# Designing a minibinder against a Robinsoniella DNA ligase

The target is an ATP-dependent DNA ligase from Robinsoniella.

Target sequence: MANEEYIVTGYIYKVRNIYSLVLGRYRNGRLLYKGHITLGVSAGVIKTLVPTGRNPFSILPKGNENAIWVAHQVCTVEYIPNTKGAMRQPVFKGMRLDVYPEEVEE

Starting binder: SAEERLFYYLSVFAEEAKDSEEAMRAIARIAVQAGISPFSREELARRMGVSEEYLDRLLEAAEEEAEESLRFQ

Folding the sequences together gives this model.
Amino acid sequence: MANEEYIVTGYIYKVRNIYSLVLGRYRNGRLLYKGHITLGVSAGVIKTLVPTGRNPFSILPKGNENAIWVAHQVCTVEYIPNTKGAMRQPVFKGMRLDVYPEEVEE
Amino acid sequence: SAEERLFYYLSVFAEEAKDSEEAMRAIARIAVQAGISPFSREELARRMGVSEEYLDRLLEAAEEEAEESLRFQ
């Protein structure tokens, strides 16, 4: 299993206490949209988020029309490593307050 | 240090949370989860723009929530 850091930029309520976090990472000072993480995200995590009302992405990423934008935090996502590309079976593992969001780069 | 980074986050959140009781509760939950020291409470209250008494009530509520969550896991 591998663990990587992502910026938590917002959340989306799905149904019945199921939430997704909106992920980002920096590349050369620009915030890139990195999709959602749902598995492992609890209502308790959502209660530690501070809404800002401000979309941090230059263009609203598709599928985020109902996102609630938050003051940035960092989380760890655990997944099965793939030498050819994307994360396999990603799971939210917790928030990180010992890493600045600006340090989280692709 | 980890404590310096935590206080940076709490300071940023305090600026975003002004006049929002829900956001103030979120900050208290973060502080409880991270284990903020007692003398840091005075500094946090100052940055949040609230009395220490008000912050203590927020922290107590957050501590009760955390304790209840552990009993039902």
């Amino acid at each position: 299993m591998a663990n990587e850091e992502y910026i938590v930029t917002g959340y989306i309520y799905k149904v019945r206490n199921i939430y997704s976090l909106v992920l980002g990472r920096y590349r050369n000072g620009r915030l890139l949209y990195k999709g959602h993480i749902t598995l492992g995200v609890s209502a308790g995590v959502i209660k530690t988020l501070v809404p800002t009302g401000r979309n941090p992405f230059s263009i609203l990423p598709k599928g985020n029309e109902n996102a609630i934008w938050v003051a940035h935090q960092v989380c760890t996502v655990e997944y099965i490593p793939n030498t050819k590309g994307a994360m396999r079976q990603p799971v939210f593992k917790g928030m990180r307050l010992d890493v600045y969001p600006e340090e989280v780069e692709e | 240090s980890a404590e310096e980074r935590l206080f940076y986050y709490l300071s940023v959140f305090a600026e975003e949370a002004k006049d929002s009781e829900e956001a103030m509760r979120a900050i208290a939950r973060i502080a409880v989860q991270a284990g903020i020291s007692p003398f840091s409470r005075e500094e946090l209250a100052r940055r949040m723009g609230v009395s220490e008494e008000y912050l203590d009530r927020l922290l107590e509520a957050a501590e009760e929530e955390a304790e209840e969550s552990l009993r039902f896991q």

All structures and binding effects here are computed rather than measured, and would need confirming by experiment.

## Trial 1: R5L and Y9F

Q: Is the R5L/Y9F binder worth synthesizing for tighter binding?

A: No, it is predicted to bind far worse than the starting design. On helix 1, R5 forms a salt bridge with target E103 and a hydrogen bond to the target backbone at D98, while Y9 bonds to that backbone at V99. Neither replacement side chain can make these polar links, which may explain why the variant finds no reliable binding position.

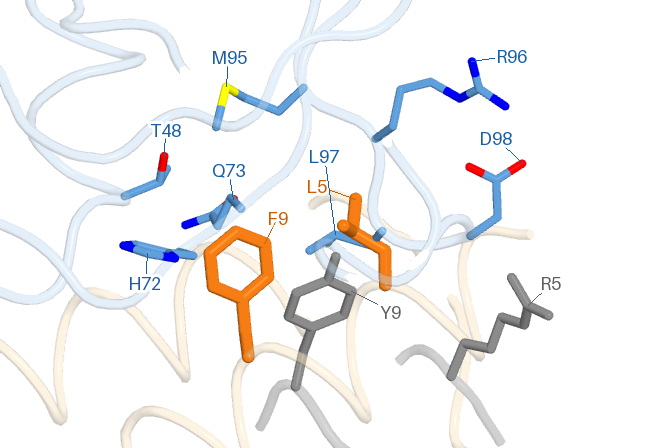
R5L and Y9F overlaid on the earlier pose near target H72, L97 and D98, with old side chains gray, new ones orange and target residues blue. The close-ups each come from a single predicted structure, whose polar contacts are dashed; a bond that most other predictions lack is treated as absent in the text.

## Trial 2: R5M and R29E

Q: Should R5M/R29E be considered a gain-of-binding variant?

A: No, predicted binding falls sharply. R5's polar links disappear, as does the hydrogen bond from R29, on helix 2, to the backbone of target K47. The binder docks differently, with M5 against target L39, G40 and V91, and E29 paired with target K14. One or both arginines probably help set the original orientation.

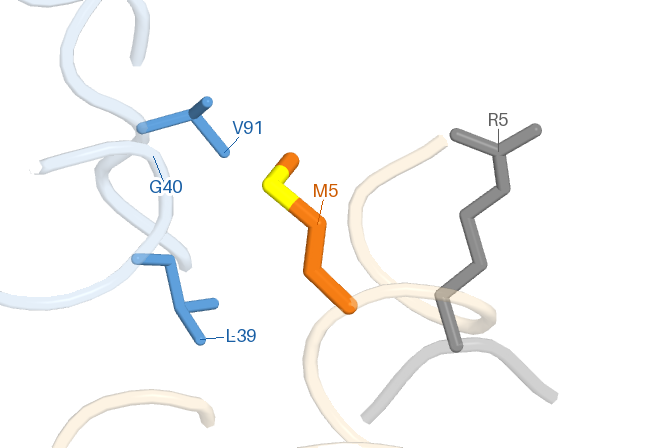
R5M near target L39, G40 and V91, with the old binder overlaid on the new pose.

## Trial 3: A23K and D56N

Q: Does A23K/D56N bind more tightly or more loosely than the running best?

A: More tightly, by prediction, and both substitutions carry forward. On helix 2, A23 only grazes target V50. The longer lysine lies against target V50 and P51 and hydrogen-bonds to the latter's backbone. That is the likelier source of the gain, although D56N, away from the interface on helix 4, is not tested separately.

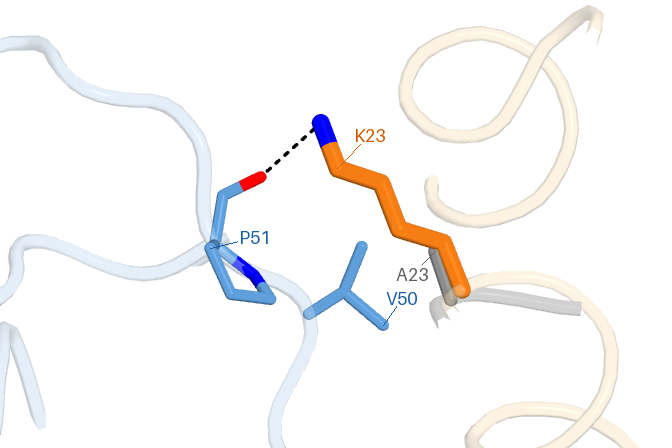
A23K beside target V50 and P51.

## Trial 4: Y8K and K23W

Q: Is complex formation favoured or disfavoured by Y8K/K23W?

A: Strongly disfavoured in the prediction. Y8K removes a helix 1 ring that rests on target Y100, and K23W puts a rigid, bulky group where lysine bonds to target P51. Either could hurt, but no dependable complex emerges to show how.

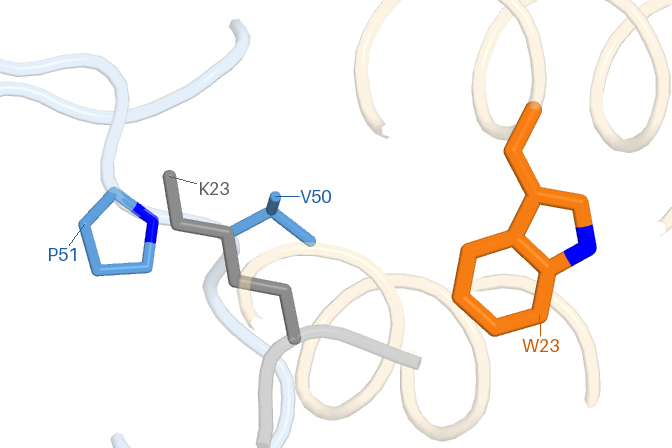
K23W overlaid on the earlier pose beside target V50 and P51.

## Trial 5: A2K and I27V

Q: My colleague thinks A2K/I27V binds more poorly than the running best. Is that true?

A: No, it is expected to bind more strongly and becomes the running best. K2, early in helix 1, now just reaches target D98, while position 27 on helix 2 skims target V50 as before. Charge attraction may help, but these faint contacts do not clearly explain the gain.

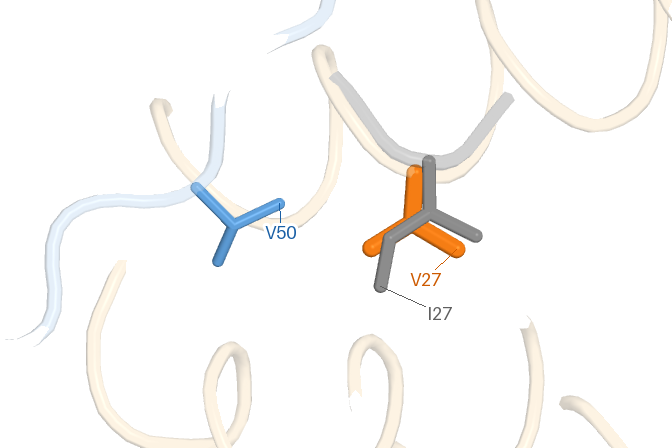
I27V beside target V50.

## Trial 6: Y9N and Q33R

Q: If I want tighter binding, is Y9N/Q33R worth making?

A: Probably not; predicted binding is about the same, so the running best stays. N9 gives up tyrosine's packing against target L97, V99 and P101, but hydrogen-bonds to the backbone of the first two. On helix 2, R33 leans on target T48, which glutamine hardly reaches. Gains and losses may cancel.

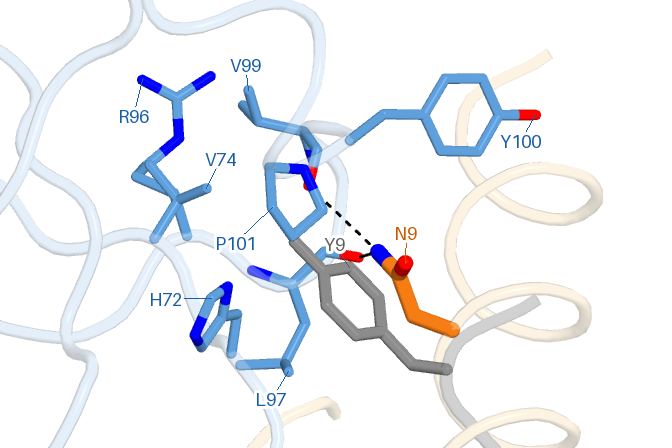
Y9N near target L97, V99 and P101.

## Trial 7: F13L and L55A

Q: Does F13L/L55A count as a gain-of-binding variant?

A: No, it loses predicted binding. On helix 1, F13 fits against target V50, A71 and Q73, which the smaller leucine only brushes. Binder Y9 also moves its backbone hydrogen bond from target V99 to H72. L55, on helix 4, has no stable target contact, but trimming it could weaken the binder's fold.

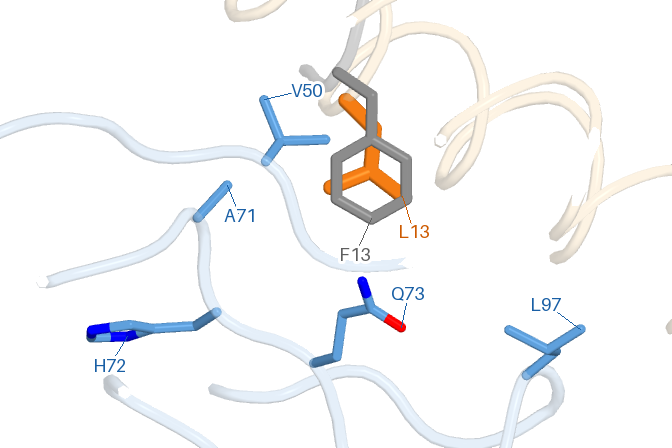
F13L near target V50, A71, H72 and Q73.

## Trial 8: F13L, Y54H and L55A

Q: Would F13L/Y54H/L55A hold the target more tightly or more loosely than the running best?

A: Much more loosely, according to the prediction. L13 again makes only glancing contact with target V50 and A71. Adding Y54H on helix 4 appears to deepen the loss seen in trial 7. Neither side chain there steadily touches the target, so the cost may lie within the binder.

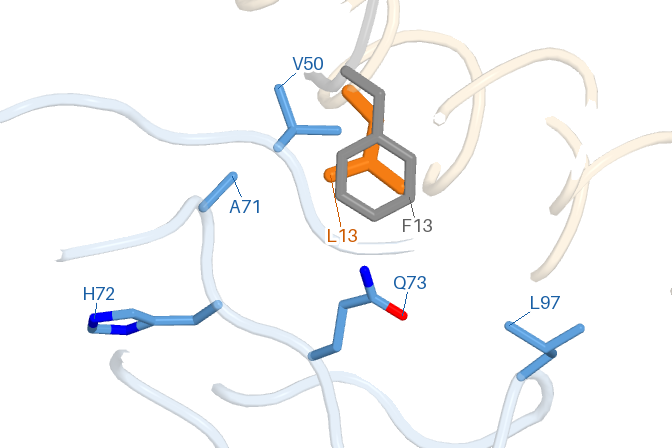
F13L beside target V50, A71 and Q73.

## Trial 9: I30H and A34F

Q: Do I30H and A34F favour or disfavour the complex?

A: They are computed to disfavour it heavily. Both helix 2 positions gain contacts: H30 hydrogen-bonds to target Q73, and F34 presses against target M95 and L97. However, binder A26 loses its contact with target T48. Extra bulk may unseat the helix, though the contacts alone do not explain so large a drop.

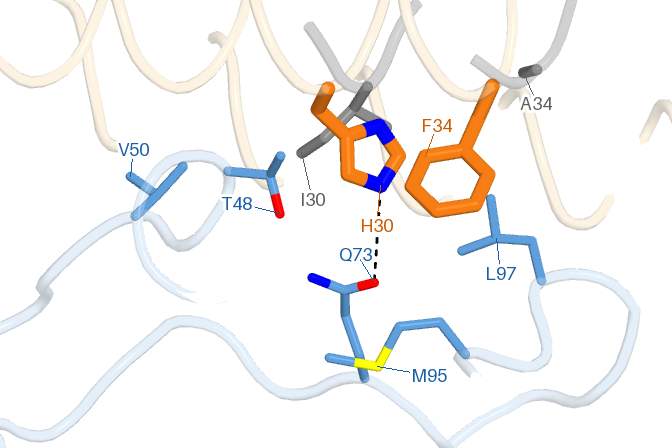
I30H and A34F near target T48, Q73, M95 and L97.

## Trial 10: V12I and E16K

Q: Is my colleague right that V12I/E16K weakens binding?

A: Yes, the predicted loss is large, and no convincing docking is found. On helix 1, V12 has no lasting target contact, but E16 forms a salt bridge with target R54. Lysine would put two positive charges together, making repulsion a plausible cause.

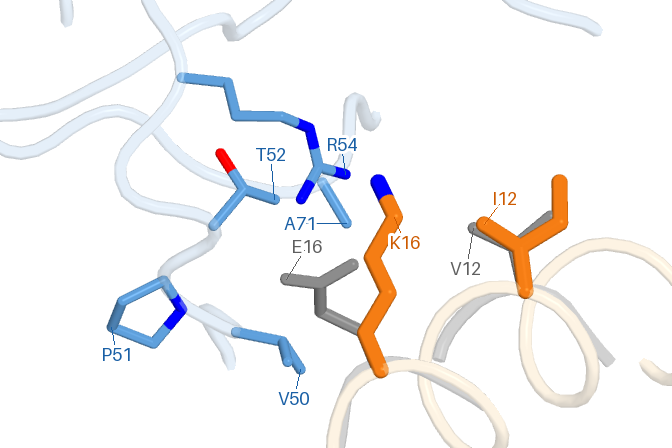
V12I and E16K overlaid on the earlier pose near target V50, T52 and R54.

## Trial 11: K23Y and Q33H

Q: Would K23Y/Q33H be worth synthesizing as a tighter binder?

A: No, it is expected to bind far worse, and its placement is uncertain. Q33 has only a light touch on target T48 to lose, whereas K23 bonds to the backbone of target P51. As in trial 4, an aromatic ring may be a poor stand-in for lysine, though neither trial isolates it.

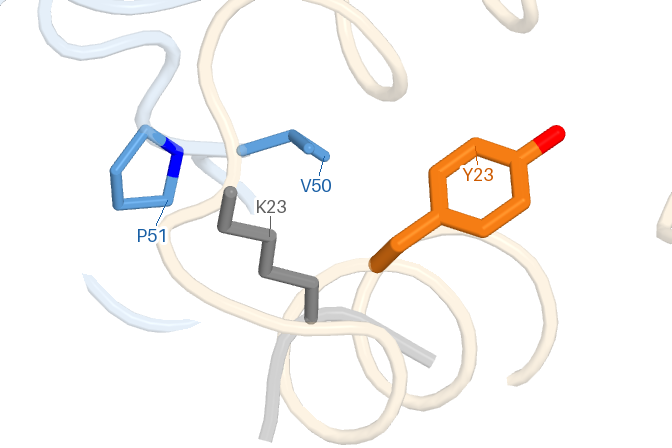
K23Y overlaid on the earlier pose beside target V50 and P51.

## Trial 12: K2L and R29G

Q: Is K2L/R29G a gain-of-binding variant?

A: No, modelled binding drops steeply. L2 settles against target D98 but offers no complementary charge. G29 loses arginine's packing and backbone hydrogen bond with target K47, and glycine's flexibility may also destabilize helix 2.

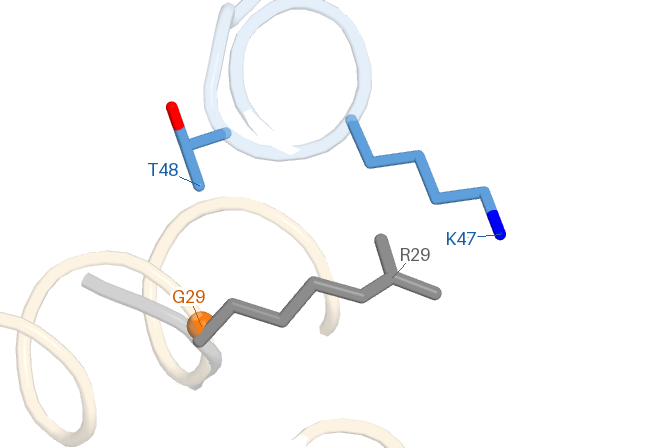
R29G beside target K47 and T48.

## Trial 13: F13Y and A26T

Q: Is binding tighter or looser with F13Y/A26T?

A: Looser, the prediction says. Y13 keeps the ring's packing and adds hydrogen bonds to target H72 and Q73. On helix 2, T26 reaches target V50 as well as T48. These contacts do not explain the loss, although shielding new hydroxyl groups from water may cost more than it returns.

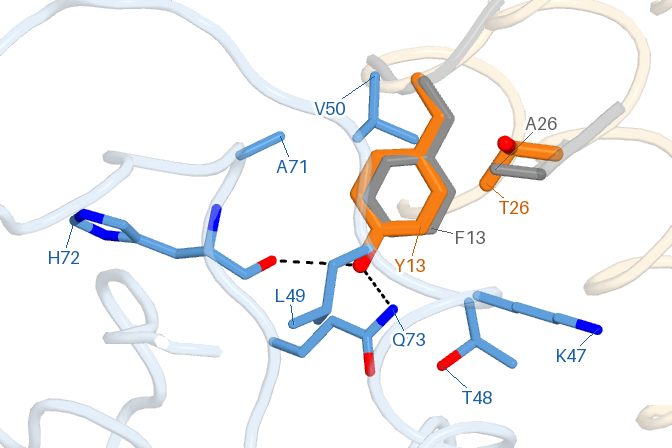
F13Y and A26T near target T48, V50, H72 and Q73.

## Trial 14: F13L, I30A and Q33R

Q: Is complex formation favoured or disfavoured by F13L/I30A/Q33R?

A: Favoured in the prediction, and all three carry forward. L13 rests against target Q73, A30 loosens the contact with target T48, and R33 reaches target V45. Binder L6 gains contact with target D98, and Y9 shifts from target V99 to H72. Smaller residues may let the helices settle differently. Since F13L also appears in losing variants and Q33R in a neutral one, credit goes to the combination.

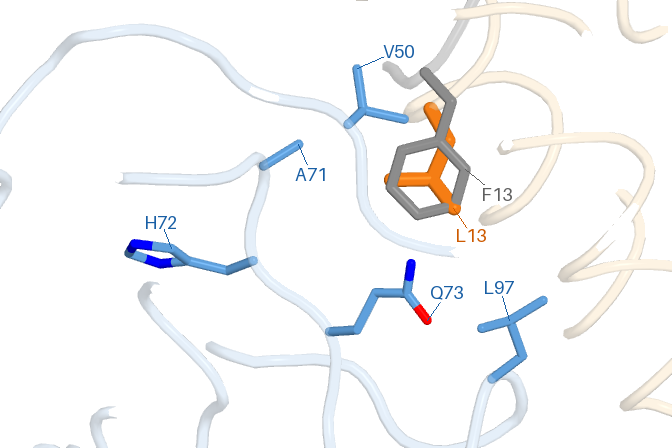
F13L near target V50, Q73 and L97.

## Trial 15: K18G, D19G and Y54H

Q: Does K18G/D19G/Y54H bind more poorly than the running best, as my colleague suspects?

A: Yes, far more poorly by prediction. None of these positions steadily contacts the target before or after, though binder E16 loses its packing against target V50. Glycines at the end of helix 1 and in the following loop may loosen the scaffold, and Y54H is already suspect from trial 8.

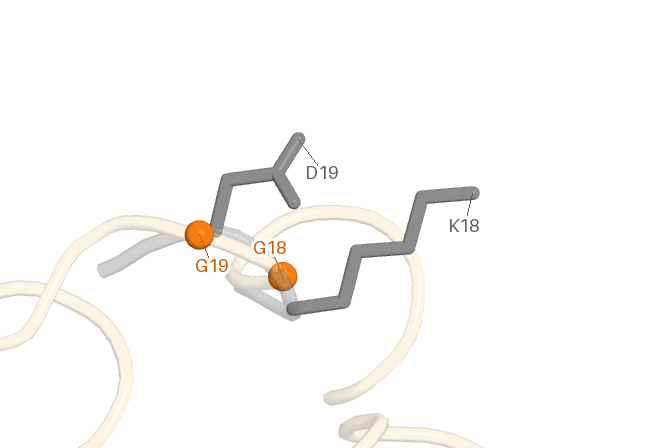
K18G and D19G, with no target residue close enough to draw.

## Trial 16: E16Y and R29K

Q: Is E16Y/R29K worth making if my goal is tighter binding?

A: No, computed binding is far weaker, with no trustworthy arrangement of the complex. Tyrosine cannot replace E16's salt bridge to target R54, and lysine may not reproduce R29's hold on target K47 and T48.

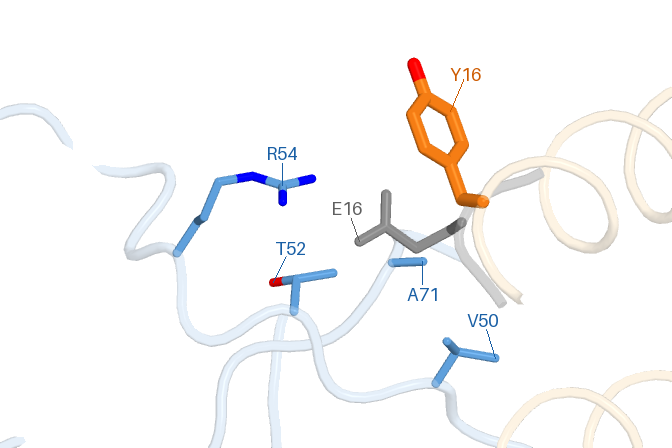
E16Y overlaid on the earlier pose near target V50, T52, R54 and A71.

## What this target wants from a binder

The best design comes from trial 14. It carries A2K, F13L, A23K, I27V, I30A, Q33R and D56N, and is predicted to bind far better than the start.

Final binder: SKEERLFYYLSVLAEEAKDSEEKMRAVARAAVRAGISPFSREELARRMGVSEEYLNRLLEAAEEEAEESLRFQ

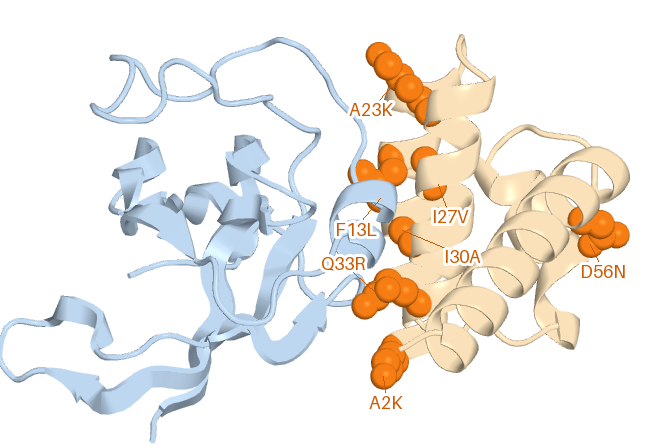
The final complex, with the target pale blue, the binder pale orange and side chains that differ from the start as orange spheres.

Helices 1 and 2 carry the interface. On helix 1, the predictions favour complementary charges: arginine at 5 for target E103, glutamate at 16 for target R54, and perhaps lysine at 2 near target D98. They also favour keeping a ring at 8 against target Y100 and a hydrogen-bonding side chain at 9, with leucines at 6 and 10 covering target L97.

On helix 2, they favour lysine at 23 and arginine at 29, long donors that reach the target backbone at P51 and K47. Alanine suits 26 and 34, while leucine at 13, alanine at 30 and arginine at 33 are favoured as a set.

Because the substitutions come in groups, these preferences are inferences. The predictions argue against removing the salt bridges, placing aromatics at 23, crowding 30 and 34, or adding glycines between the two helices. Even helix 4, away from the target, deserves care, and extra contacts alone do not ensure better predicted binding.